User: The target is the PEGA domain-containing protein from Polaromonas sp.

Target sequence: MKSRLKFFKNASVVFASFWFLSACGNGAYDGVACTTEARSSVDISVLDTLGLPLRDYEVIYQINQGAVQKTICSTSSPCAIDFEKAGAFSFTVSKSGFQSVTGEVTVSKDVCHVITQRVTLTLKAF

The starting binder is a nanobody, numbered sequentially along its chain.

Starting binder sequence: EVQLVESGGGLVQAGGSLRLSCVASGISLLEDLNAWYRQPPGNERDWVATIFDNFKFYADSVKGRFTVSRDNAKNTLYLQMNSLEPEDTATYYCWDQDHKIWGQGTLVTVSS

Folding the sequences together gives this model.
């Protein structure tokens, strides 16, 4: 039910026109159909110095000059840092017993969704 | 009952100082991300300052004038506001992100 296609202007049309099987099968639409699921803005992978994924860490982040927020990352899987937010992300990864690490990435957006940025960081124990 | 209660607001002349307190009950502020927001009359709620662990962050408009701090033993968040300007007039709110709880707010009025 929530995976409904939506149409936006300024995007490639995915439909084939009925009966017009030629290359101009998109004459009825000049937009792109977009999915409605939220995409992560940044996916962070956090490793130790042996390259093993860490868990139970937190990411403090700010988008441009906006509010400083926190994401709690409880598993060893990549951690999503916000959803559908574009802008200049700055972040600090914090885990008890490890030295904090900072990073920055710019998240851009296409006509439908943010373009997820994937970042890998290494934490060093004290 | 889980709640955050702000206090310390009031009327102050420009250039003056105030210290706001936010006492938490029913939750611990330890290890939480806590913040101060403010809502000027007729405007949206704006971010002011954040504290998490030993990290402190400030909006550009208050940097150098305001200091956020936390006393974990008293379960209390503070905002020290110095060199107040009329533009600082707002209702100030305490926020705990981990529990998603707002305080009721305390009014600060800065007169010229």
């Amino acid at each position: 039910m929530k995976s409904r296609l939506k149409f936006f202007k300024n995007a490639s049309v995915v439909f084939a026109s009925f009966w017009f099987l030629s290359a101009c099968g998109n004459g009825a639409y000049d937009g792109v159909a977009c999915t409605t699921e939220a995409r992560s803005s940044v996916d962070i992978s956090v490793l130790d110095t042996l390259g093993l994924p860490l868990r139970d860490y937190e990411v403090i982040y700010q988008i441009n000059q906006g509010a400083v927020q926190k994401t709690i990352c409880s598993t060893s899987s990549p951690c999503a840092i916000d959803f559908e937010k574009a802008g200049a992300f700055s972040f600090t990864v914090s885990k008890s017993g490890f030295q904090s690490v900072t990073g920055e990435v710019t998240v851009s957006k296409d006509v439908c969704h943010v373009i997820t940025q994937r970042v890998t960081l290494t934490l060093k124990a004290f | 009952e889980v709640q955050l209660v702000e206090s310390g607001g009031g009327l102050v002349q420009a250039g003056g100082s105030l210290r706001l307190s936010c006492v938490a009950s029913g939750i611990s502020l330890l290890e939480d991300l806590n913040a101060w927001y403010r809502q000027p009359p007729g405007n949206e709620r704006d971010w002011v300052a954040t504290i998490f662990d030993n990290f402190k962050f400030y909006a550009d408009s208050v940097k150098g004038r305001f200091t956020v701090s936390r006393d974990n033993a008293k379960n209390t968040l503070y905002l020290q506001m110095n060199s107040l300007e009329p533009e600082d007039t707002a209702t100030y709110y305490c926020w705990d992100q981990d529990h998603k709880i707002w305080g009721q707010g305390t009014l600060v009025t800065v007169s010229s």

Structures and binding changes alike are computed, by a model that scores predicted interfaces; none of them is measured.

The starting design is the first template. I need a binder at least as good as that. Does the p.Leu33Arg + p.Asp53Glu + p.Gln97Lys variant clear the bar?

Expert: No, it is predicted to fall far short, so the template stays as it is. In the template, the binder's Leu33 (CDR1) rests against the target's Gln69 and Lys70. Gln97 (CDR3) also lies against Lys70, and its side chain hydrogen-bonds to that residue's backbone. Asp53 (CDR2) only grazes Ser94. For the variant, the model settles on no reliable arrangement, so no new contacts can be read. A likely reason is charge: Arg33 and Lys97 both bring positive charge towards the positive Lys70. The three mutations come together, so none can be blamed alone.

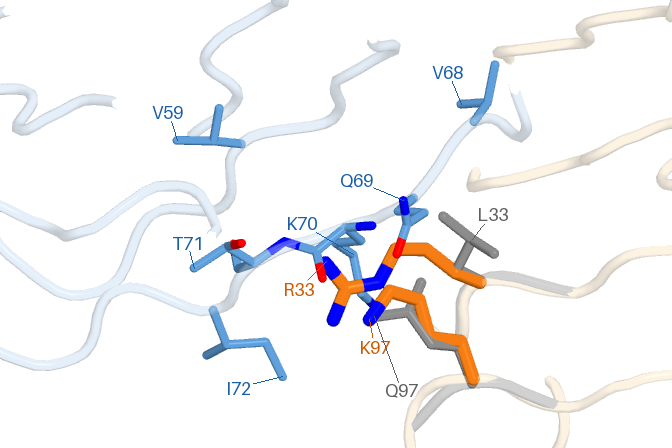
p.Leu33Arg and p.Gln97Lys laid onto the template's pose near the target's Val68, Gln69 and Lys70, with old side chains gray, new ones orange and the target blue. Here and below, any dashes link polar atoms that lie close in one sampled model; a bond that most other predictions lack is treated as absent in the text.

User: If you have time, could you check for me whether p.Phe57Thr gives the target a stronger partner than the template?

Expert: No, a much weaker one, by prediction, and the template is unchanged. Phe57, in CDR2, covers the target's Ile60 and Val68, two greasy side chains. With Thr57 the predicted interface loses its definition. Threonine is smaller and more polar than phenylalanine, so it probably offers these residues too little nonpolar surface. This is a single mutation, so the predicted loss belongs to position 57.

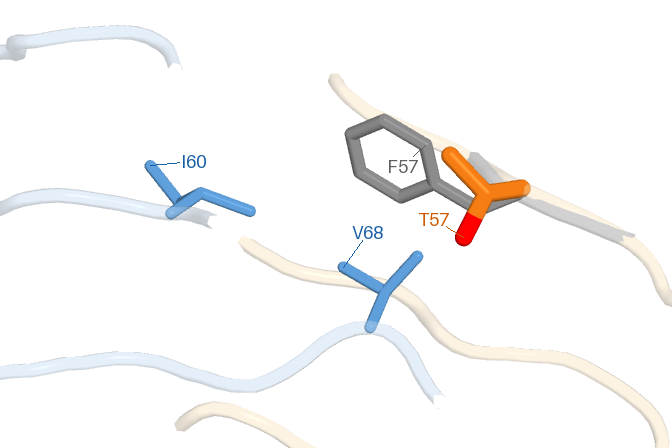
p.Phe57Thr laid onto the template's pose, beside the target's Ile60 and Val68.

User: If p.Gln97Phe were made, would you call the result a stronger or weaker binder?

Expert: Stronger, the model predicts, and Phe97 is carried forward into the template. Gln97 had a side-chain hydrogen bond to the backbone of the target's Lys70 as well as contact with that residue. Phe97 gives up the hydrogen bond but still lies against Lys70. Elsewhere, the hydrogen bond from Glu31's backbone to Lys70 disappears, as does Leu33's contact with Gln69. The gain therefore comes despite fewer listed contacts. Perhaps the larger, nonpolar ring simply buries more surface than glutamine did.

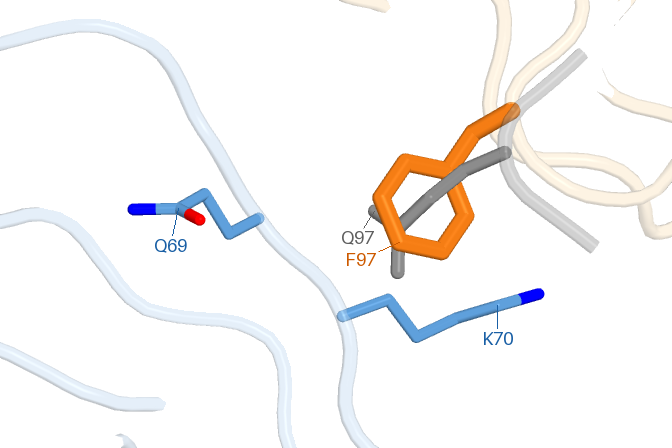
p.Gln97Phe in CDR3, beside the target's Gln69 and Lys70.

User: If p.Phe57Tyr + p.Phe97Leu were the only difference from the template, would binding remain the same?

Expert: No, it would decrease sharply, according to the prediction, so both phenylalanines stay. Phe57 sits over the target's Ile60 and Val68, while Phe97 lies along Lys70. The variant has no dependable predicted pose. Tyr57 keeps an aromatic ring but adds a polar hydroxyl in a largely nonpolar spot, which may be unwelcome. Leu97 changes at the same time, so the two effects can't be separated.

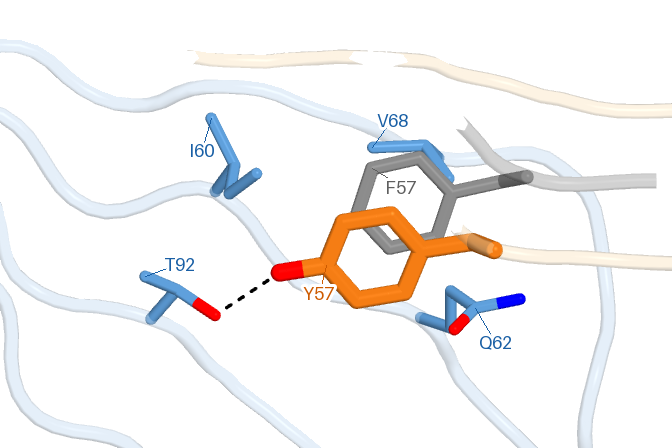
p.Phe57Tyr in CDR2, near the target's Ile60, Gln62, Val68 and Thr92.

User: Where does the p.Thr50Phe + p.Phe97Asp + p.Asp98Gln variant land relative to the template?

Expert: Far below it, in the model's ranking, and nothing is carried forward. Thr50 (CDR2) touches the target's Val68, and Phe97 lies on Lys70. Asp98 (CDR3) forms a salt bridge with Lys70, although its negative charge also sits close to the target's Glu58. None of these contacts can be traced with confidence in the variant. One plausible factor is that Gln98 is neutral and cannot replace the salt bridge. The other two mutations may matter as much.

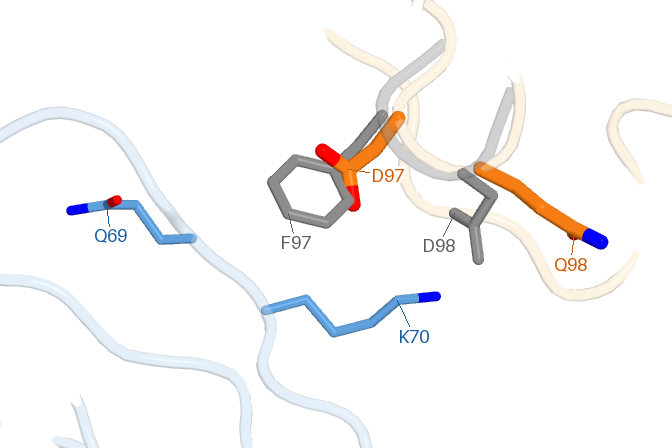
p.Phe97Asp and p.Asp98Gln laid onto the template's pose, by the target's Gln69 and Lys70.

User: I still need something at least as good as the template. Does p.Phe52Leu + p.Phe55Trp manage it?

Expert: No, it is predicted to fall well short, and the template holds. Both positions are in CDR2. Phe52 lies against the target's Ile60 and Lys70, and Phe55 against Thr92. The variant's interface is too uncertain to show where Leu52 and Trp55 would go. One mutation shrinks a side chain and the other enlarges its neighbour, so a poorer fit is a reasonable guess. Which of them does the harm is unknown.

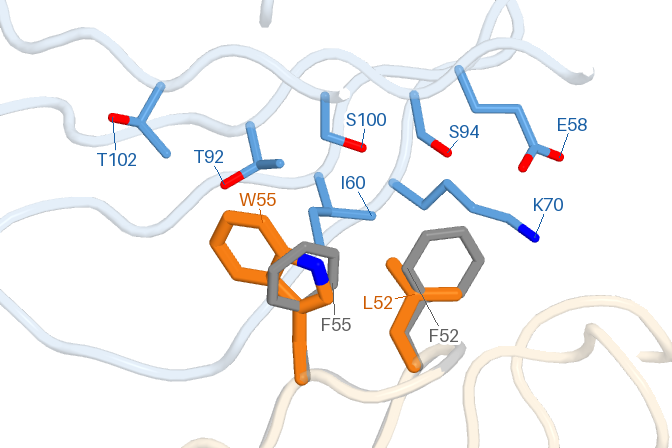
p.Phe52Leu and p.Phe55Trp laid onto the template's pose, around the target's Ile60, Lys70 and Thr92.

User: Could you also check whether p.Phe55Tyr gives the target a stronger partner than the template?

Expert: No, a much weaker one is expected, so Phe55 remains. Its contact is with the target's Thr92, and the model cannot place Tyr55 there reliably. The mutation does little more than add a hydroxyl to the ring, so the extra polar group is probably poorly accommodated. Because it is made alone, the predicted loss can be assigned to this position.

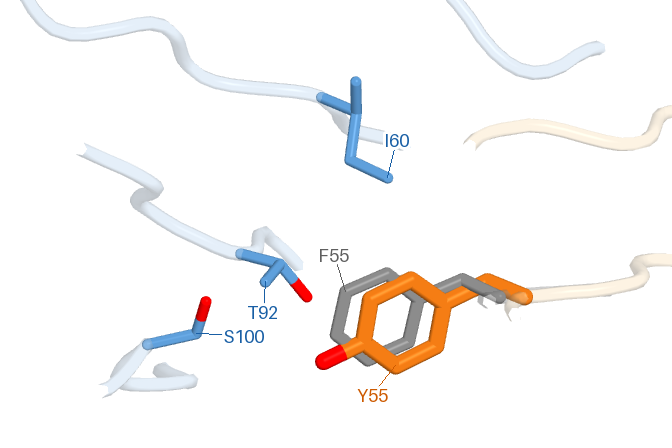
p.Phe55Tyr in CDR2, near the target's Ile60, Thr92 and Ser100.

User: With p.Leu33Phe + p.Thr50Val + p.Asp98Leu made, would you call the result a stronger or weaker binder?

Expert: Weaker, and by a wide margin in the prediction; the template is kept. Leu33 touches the target's Lys70, Thr50 touches Val68, and Asp98 holds its salt bridge to Lys70. The variant yields no trustworthy set of contacts. Leu98 has no charge to pair with Lys70, which may account for part of the loss. Phe33 and Val50 are not tested separately, so their shares stay open.

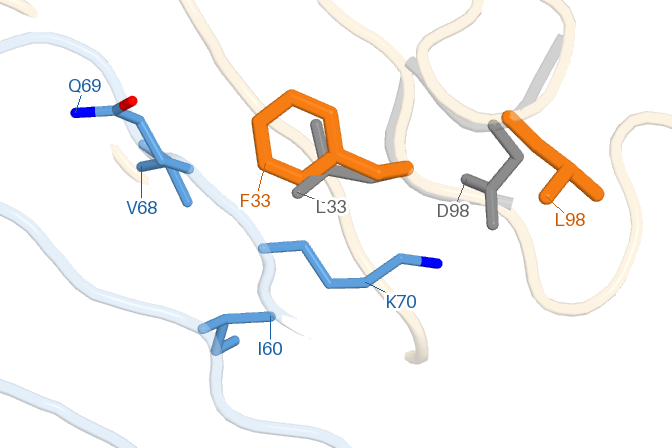
p.Leu33Phe and p.Asp98Leu laid onto the template's pose, near the target's Val68, Gln69 and Lys70.

User: Suppose p.Phe52Asn + p.Phe55Asn + p.Phe57Tyr were the only difference from the template. Would binding remain the same?

Expert: No, the model expects a large decrease, and the three phenylalanines stay. Together they cover much of one face of the target: Phe52 on Ile60 and Lys70, Phe55 on Thr92, and Phe57 on Ile60 and Val68. The variant's pose is unresolved. Two asparagines and a tyrosine make this patch of CDR2 far more polar, a likely mismatch for Ile60 and Val68. The individual contributions are not known.

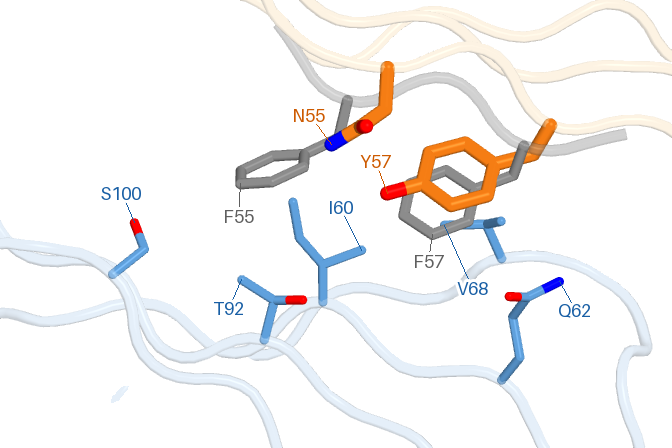
p.Phe55Asn and p.Phe57Tyr in CDR2, near the target's Ile60, Val68 and Thr92.

User: Where does the p.Thr50Leu + p.Phe57Arg variant land?

Expert: Far below the template, by prediction, so neither mutation is kept. Thr50 and Phe57 both touch the target's Val68, and Phe57 reaches Ile60 too. No firm contacts emerge for Leu50 or Arg57. Arg57 puts a charged side chain where a nonpolar one met nonpolar neighbours, which probably costs binding. Leu50 could also contribute, since it is bulkier than threonine.

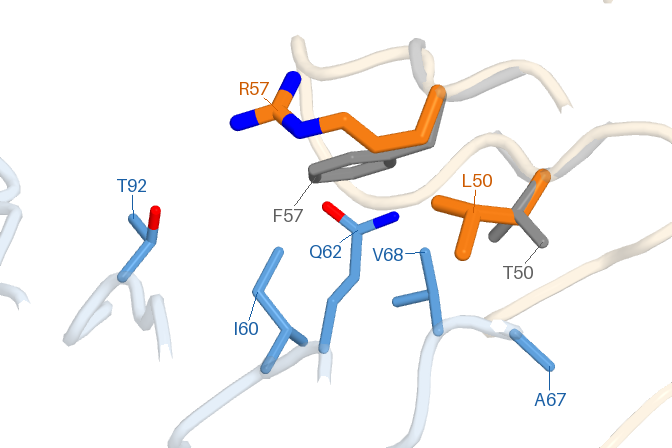
p.Thr50Leu and p.Phe57Arg laid onto the template's pose, by the target's Ile60 and Val68.

User: Does p.Phe52Trp + p.Phe57Arg + p.Asp98Glu make a binder at least as good as the template?

Expert: No, it falls far short in the prediction, and the template stands. Phe52 rests on the target's Ile60 and Lys70, Phe57 on Ile60 and Val68, and Asp98 is bridged to Lys70. The model finds no convincing arrangement for the replacements. Glu98 keeps the negative charge, so charge loss at 98 is not the explanation here. Arg57's charge beside nonpolar residues is a likelier one, though Trp52 and Glu98 can't be cleared.

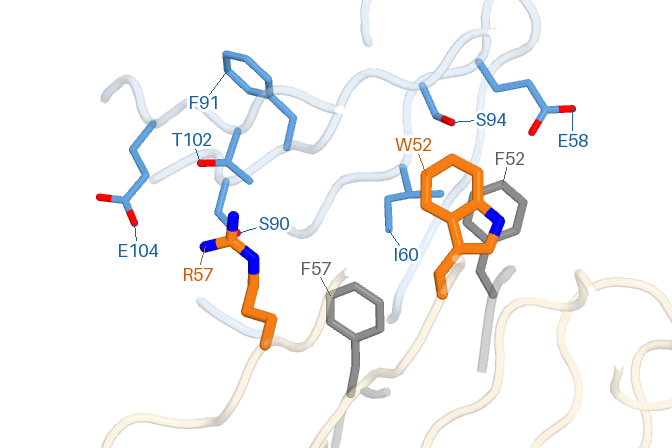
p.Phe52Trp and p.Phe57Arg in CDR2, near the target's Glu58, Ile60 and Ser94.

User: Could you check whether p.Glu31Arg + p.Leu33Thr + p.Phe52Leu is a stronger partner for the target than the template?

Expert: No, it is predicted to be much weaker, and it is set aside. Glu31 (CDR1) now makes only marginal contact with the target's Lys70. Leu33 rests on Lys70, and Phe52 on Lys70 and Ile60. In the variant these contacts give way to an ill-defined interface. Arg31 would bring positive charge near Lys70, a probable source of repulsion. Thr33 and Leu52 change too, so the blame can't be divided.

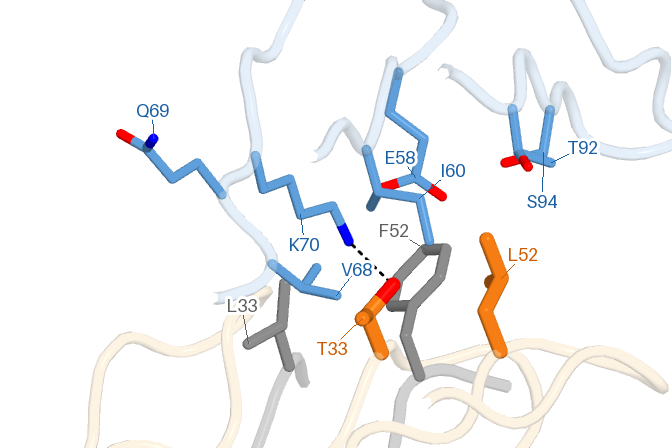
p.Leu33Thr and p.Phe52Leu, near the target's Ile60, Gln69 and Lys70.

User: And p.Asp53Lys + p.Phe55Leu: stronger or weaker?

Expert: Stronger, and by a large predicted margin, so Lys53 and Leu55 join Phe97 in the template. Asp53 had no lasting contact with the target. Lys53 forms a salt bridge with the target's Glu58 and a hydrogen bond to Ser94. Leu55 still touches Thr92, as Phe55 did. The new pairing of opposite charges probably helps, but the two mutations arrive together, so the gain can't be credited to either.

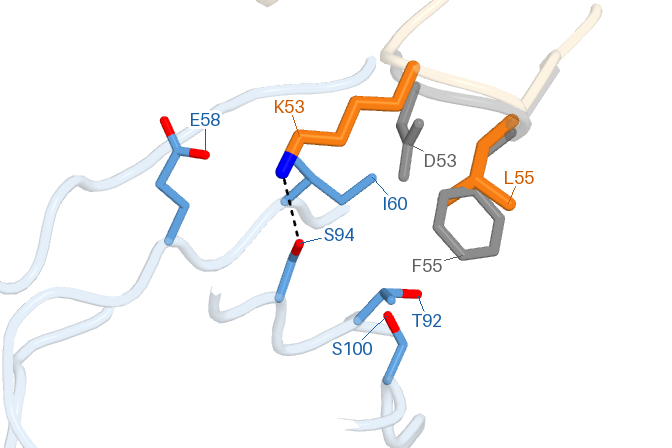
p.Asp53Lys and p.Phe55Leu in CDR2, near the target's Glu58, Thr92 and Ser94.

User: If p.Phe52Tyr + p.Asn54Asp + p.Lys56Ile were the only difference from this template, would binding remain the same?

Expert: Yes, it would remain about the same, by prediction, and the template is not replaced. Phe52 lies against the target's Glu58, Ile60 and Lys70. Tyr52 keeps all three contacts and adds a hydrogen bond to Glu58. Meanwhile Lys53 loses its hydrogen bond to Ser94, and Asp98 no longer sits close to the like-charged Glu58. Positions 54 and 56 have no steady target contact before or after. Small gains and losses may simply cancel.

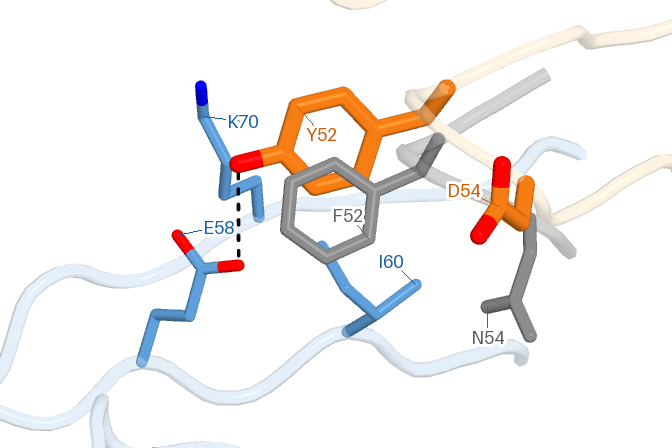
p.Phe52Tyr and p.Asn54Asp in CDR2, near the target's Glu58, Ile60 and Lys70.

User: Where does p.Asn54Asp land on its own?

Expert: On par with the template, the model predicts, so the template keeps Asn54. Neither Asn54 nor Asp54 makes a steady contact with the target. That fits the flat result: even a new negative charge seems to matter little at a position that doesn't take part in the interface.

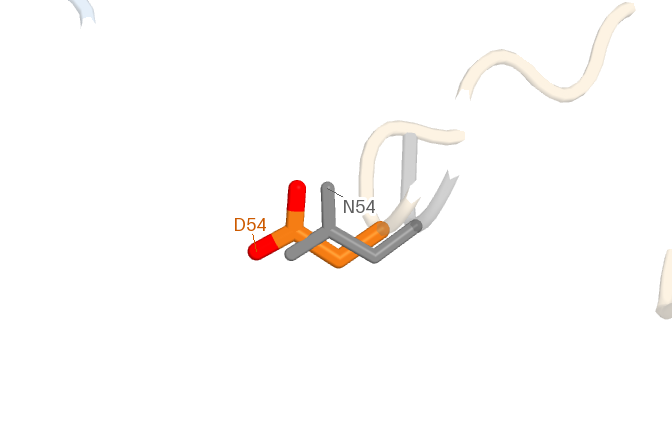
p.Asn54Asp in CDR2, with no target residue close enough to be drawn.

User: Is the p.Leu33Lys + p.Phe57Tyr variant at least as good as the template?

Expert: No, it is predicted to fall far short, and both original residues stay. Leu33 now touches the target's Val68, Gln69 and Lys70, while Phe57 covers Ile60, Gln62 and Val68. The variant has no pose the model trusts. Lys33 would put a positive charge near Lys70, so repulsion is a fair inference. Tyr57 may add to the loss, and the pair doesn't show how much.

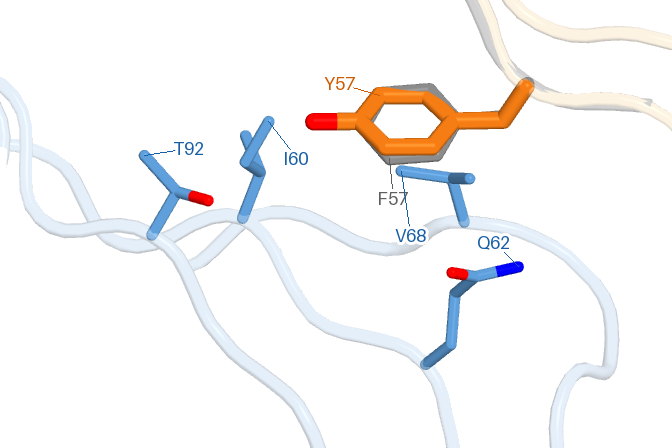
p.Phe57Tyr laid onto the template's pose, by the target's Ile60, Gln62 and Val68.

User: Could you check whether p.Thr50Ser + p.Phe52Tyr + p.Lys53Asp gives the target a stronger partner than the template?

Expert: Yes, a stronger one is predicted, and all three mutations are carried forward. Ser50 keeps Thr50's contact with the target's Val68. Tyr52 stays against Ile60 and Lys70 and hydrogen-bonds to Glu58. Asp53, the residue the starting design had, makes no steady contact, so Lys53's salt bridge to Glu58 and hydrogen bond to Ser94 are both lost. The contacts don't explain why the sum is a gain, and no single mutation can take the credit.

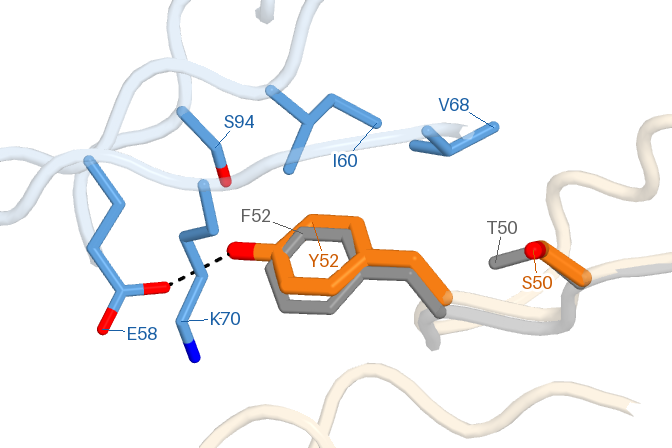
p.Thr50Ser and p.Phe52Tyr in CDR2, near the target's Glu58, Ile60, Val68 and Lys70.

User: If p.Leu33Ile + p.Leu55Phe + p.Phe57Leu were made, would the result be a stronger or weaker binder?

Expert: Weaker, by a large predicted margin, so the template is unchanged. Leu33 touches the target's Val68 and Gln69, Leu55 has only light contact with Ile60 and Thr92, and Phe57 covers Ile60, Gln62 and Val68. The variant's interface can't be read reliably. Leu57 is smaller than phenylalanine and lacks its ring, so it may cover those residues less well. Ile33 and Phe55 remain possible contributors.

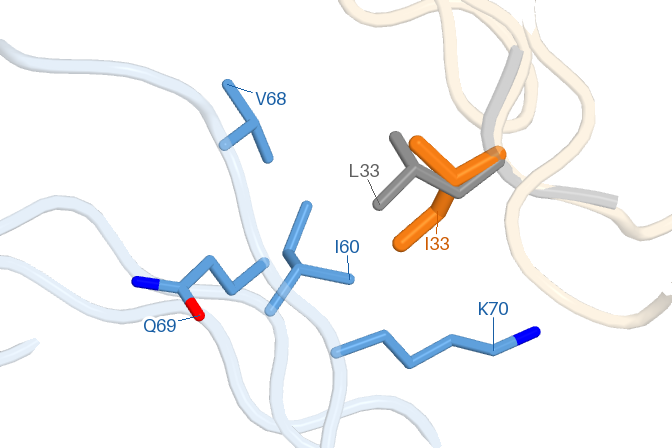
p.Leu33Ile laid onto the template's pose, near the target's Val68, Gln69 and Lys70.

User: Which design ends up best overall?

Expert: The current template, predicted to be far better than the starting design. It differs from the start by p.Thr50Ser, p.Phe52Tyr, p.Phe55Leu and p.Gln97Phe; position 53 is back to aspartate.

Final binder sequence: EVQLVESGGGLVQAGGSLRLSCVASGISLLEDLNAWYRQPPGNERDWVASIYDNLKFYADSVKGRFTVSRDNAKNTLYLQMNSLEPEDTATYYCWDFDHKIWGQGTLVTVSS

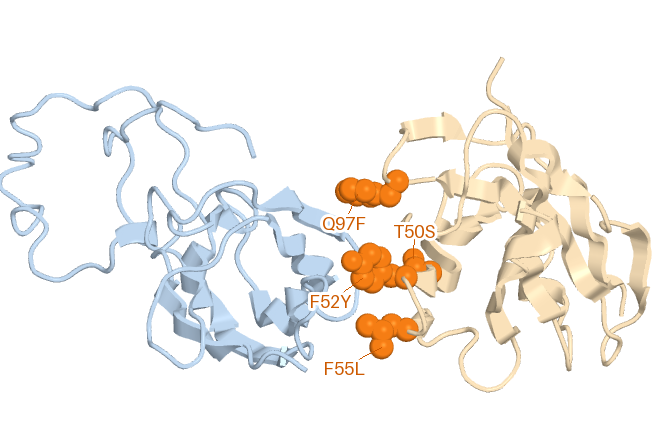
The whole final complex, with the target pale blue, the binder pale orange and the side chains that differ from the start shown as orange spheres.

User: What does this target want from a binder?

Expert: The predictions favor a nonpolar patch on the binder with a negative charge beside it.

Phe57 is the clearest anchor, over the target's Ile60, Gln62 and Val68. Threonine alone is predicted to cost a lot there, and every variant with tyrosine, arginine or leucine at 57 also does badly, though always alongside other mutations. Keep the phenylalanine.

At 97, by the target's Lys70, phenylalanine beats glutamine on its own. Lysine, leucine and aspartate appear only in losing combinations.

Asp98 pairs with Lys70. Glutamine, leucine and glutamate all coincide with large losses, so aspartate is the safer choice, but no variant isolates it.

Leu33 is best left alone: arginine, phenylalanine, threonine, lysine and isoleucine all fail in company. Avoid adding positive charge near Lys70 in particular.

At 52, a large aromatic that can also meet Glu58 looks suitable. Phenylalanine and tyrosine both serve, while leucine, asparagine and tryptophan occur only in failures. At 55, leucine is in the best design, and tyrosine alone is harmful to phenylalanine's version of the template. At 50, small threonine or serine fits beside Val68, whereas the bulkier phenylalanine, valine and leucine come with losses.

Position 53 stays unsettled, since lysine and then aspartate each arrive with a gain. Position 54 hardly matters. Trp47, in the framework, lies against the target's Gly66, Ala67 and Val68 and is never varied, so its importance is untested.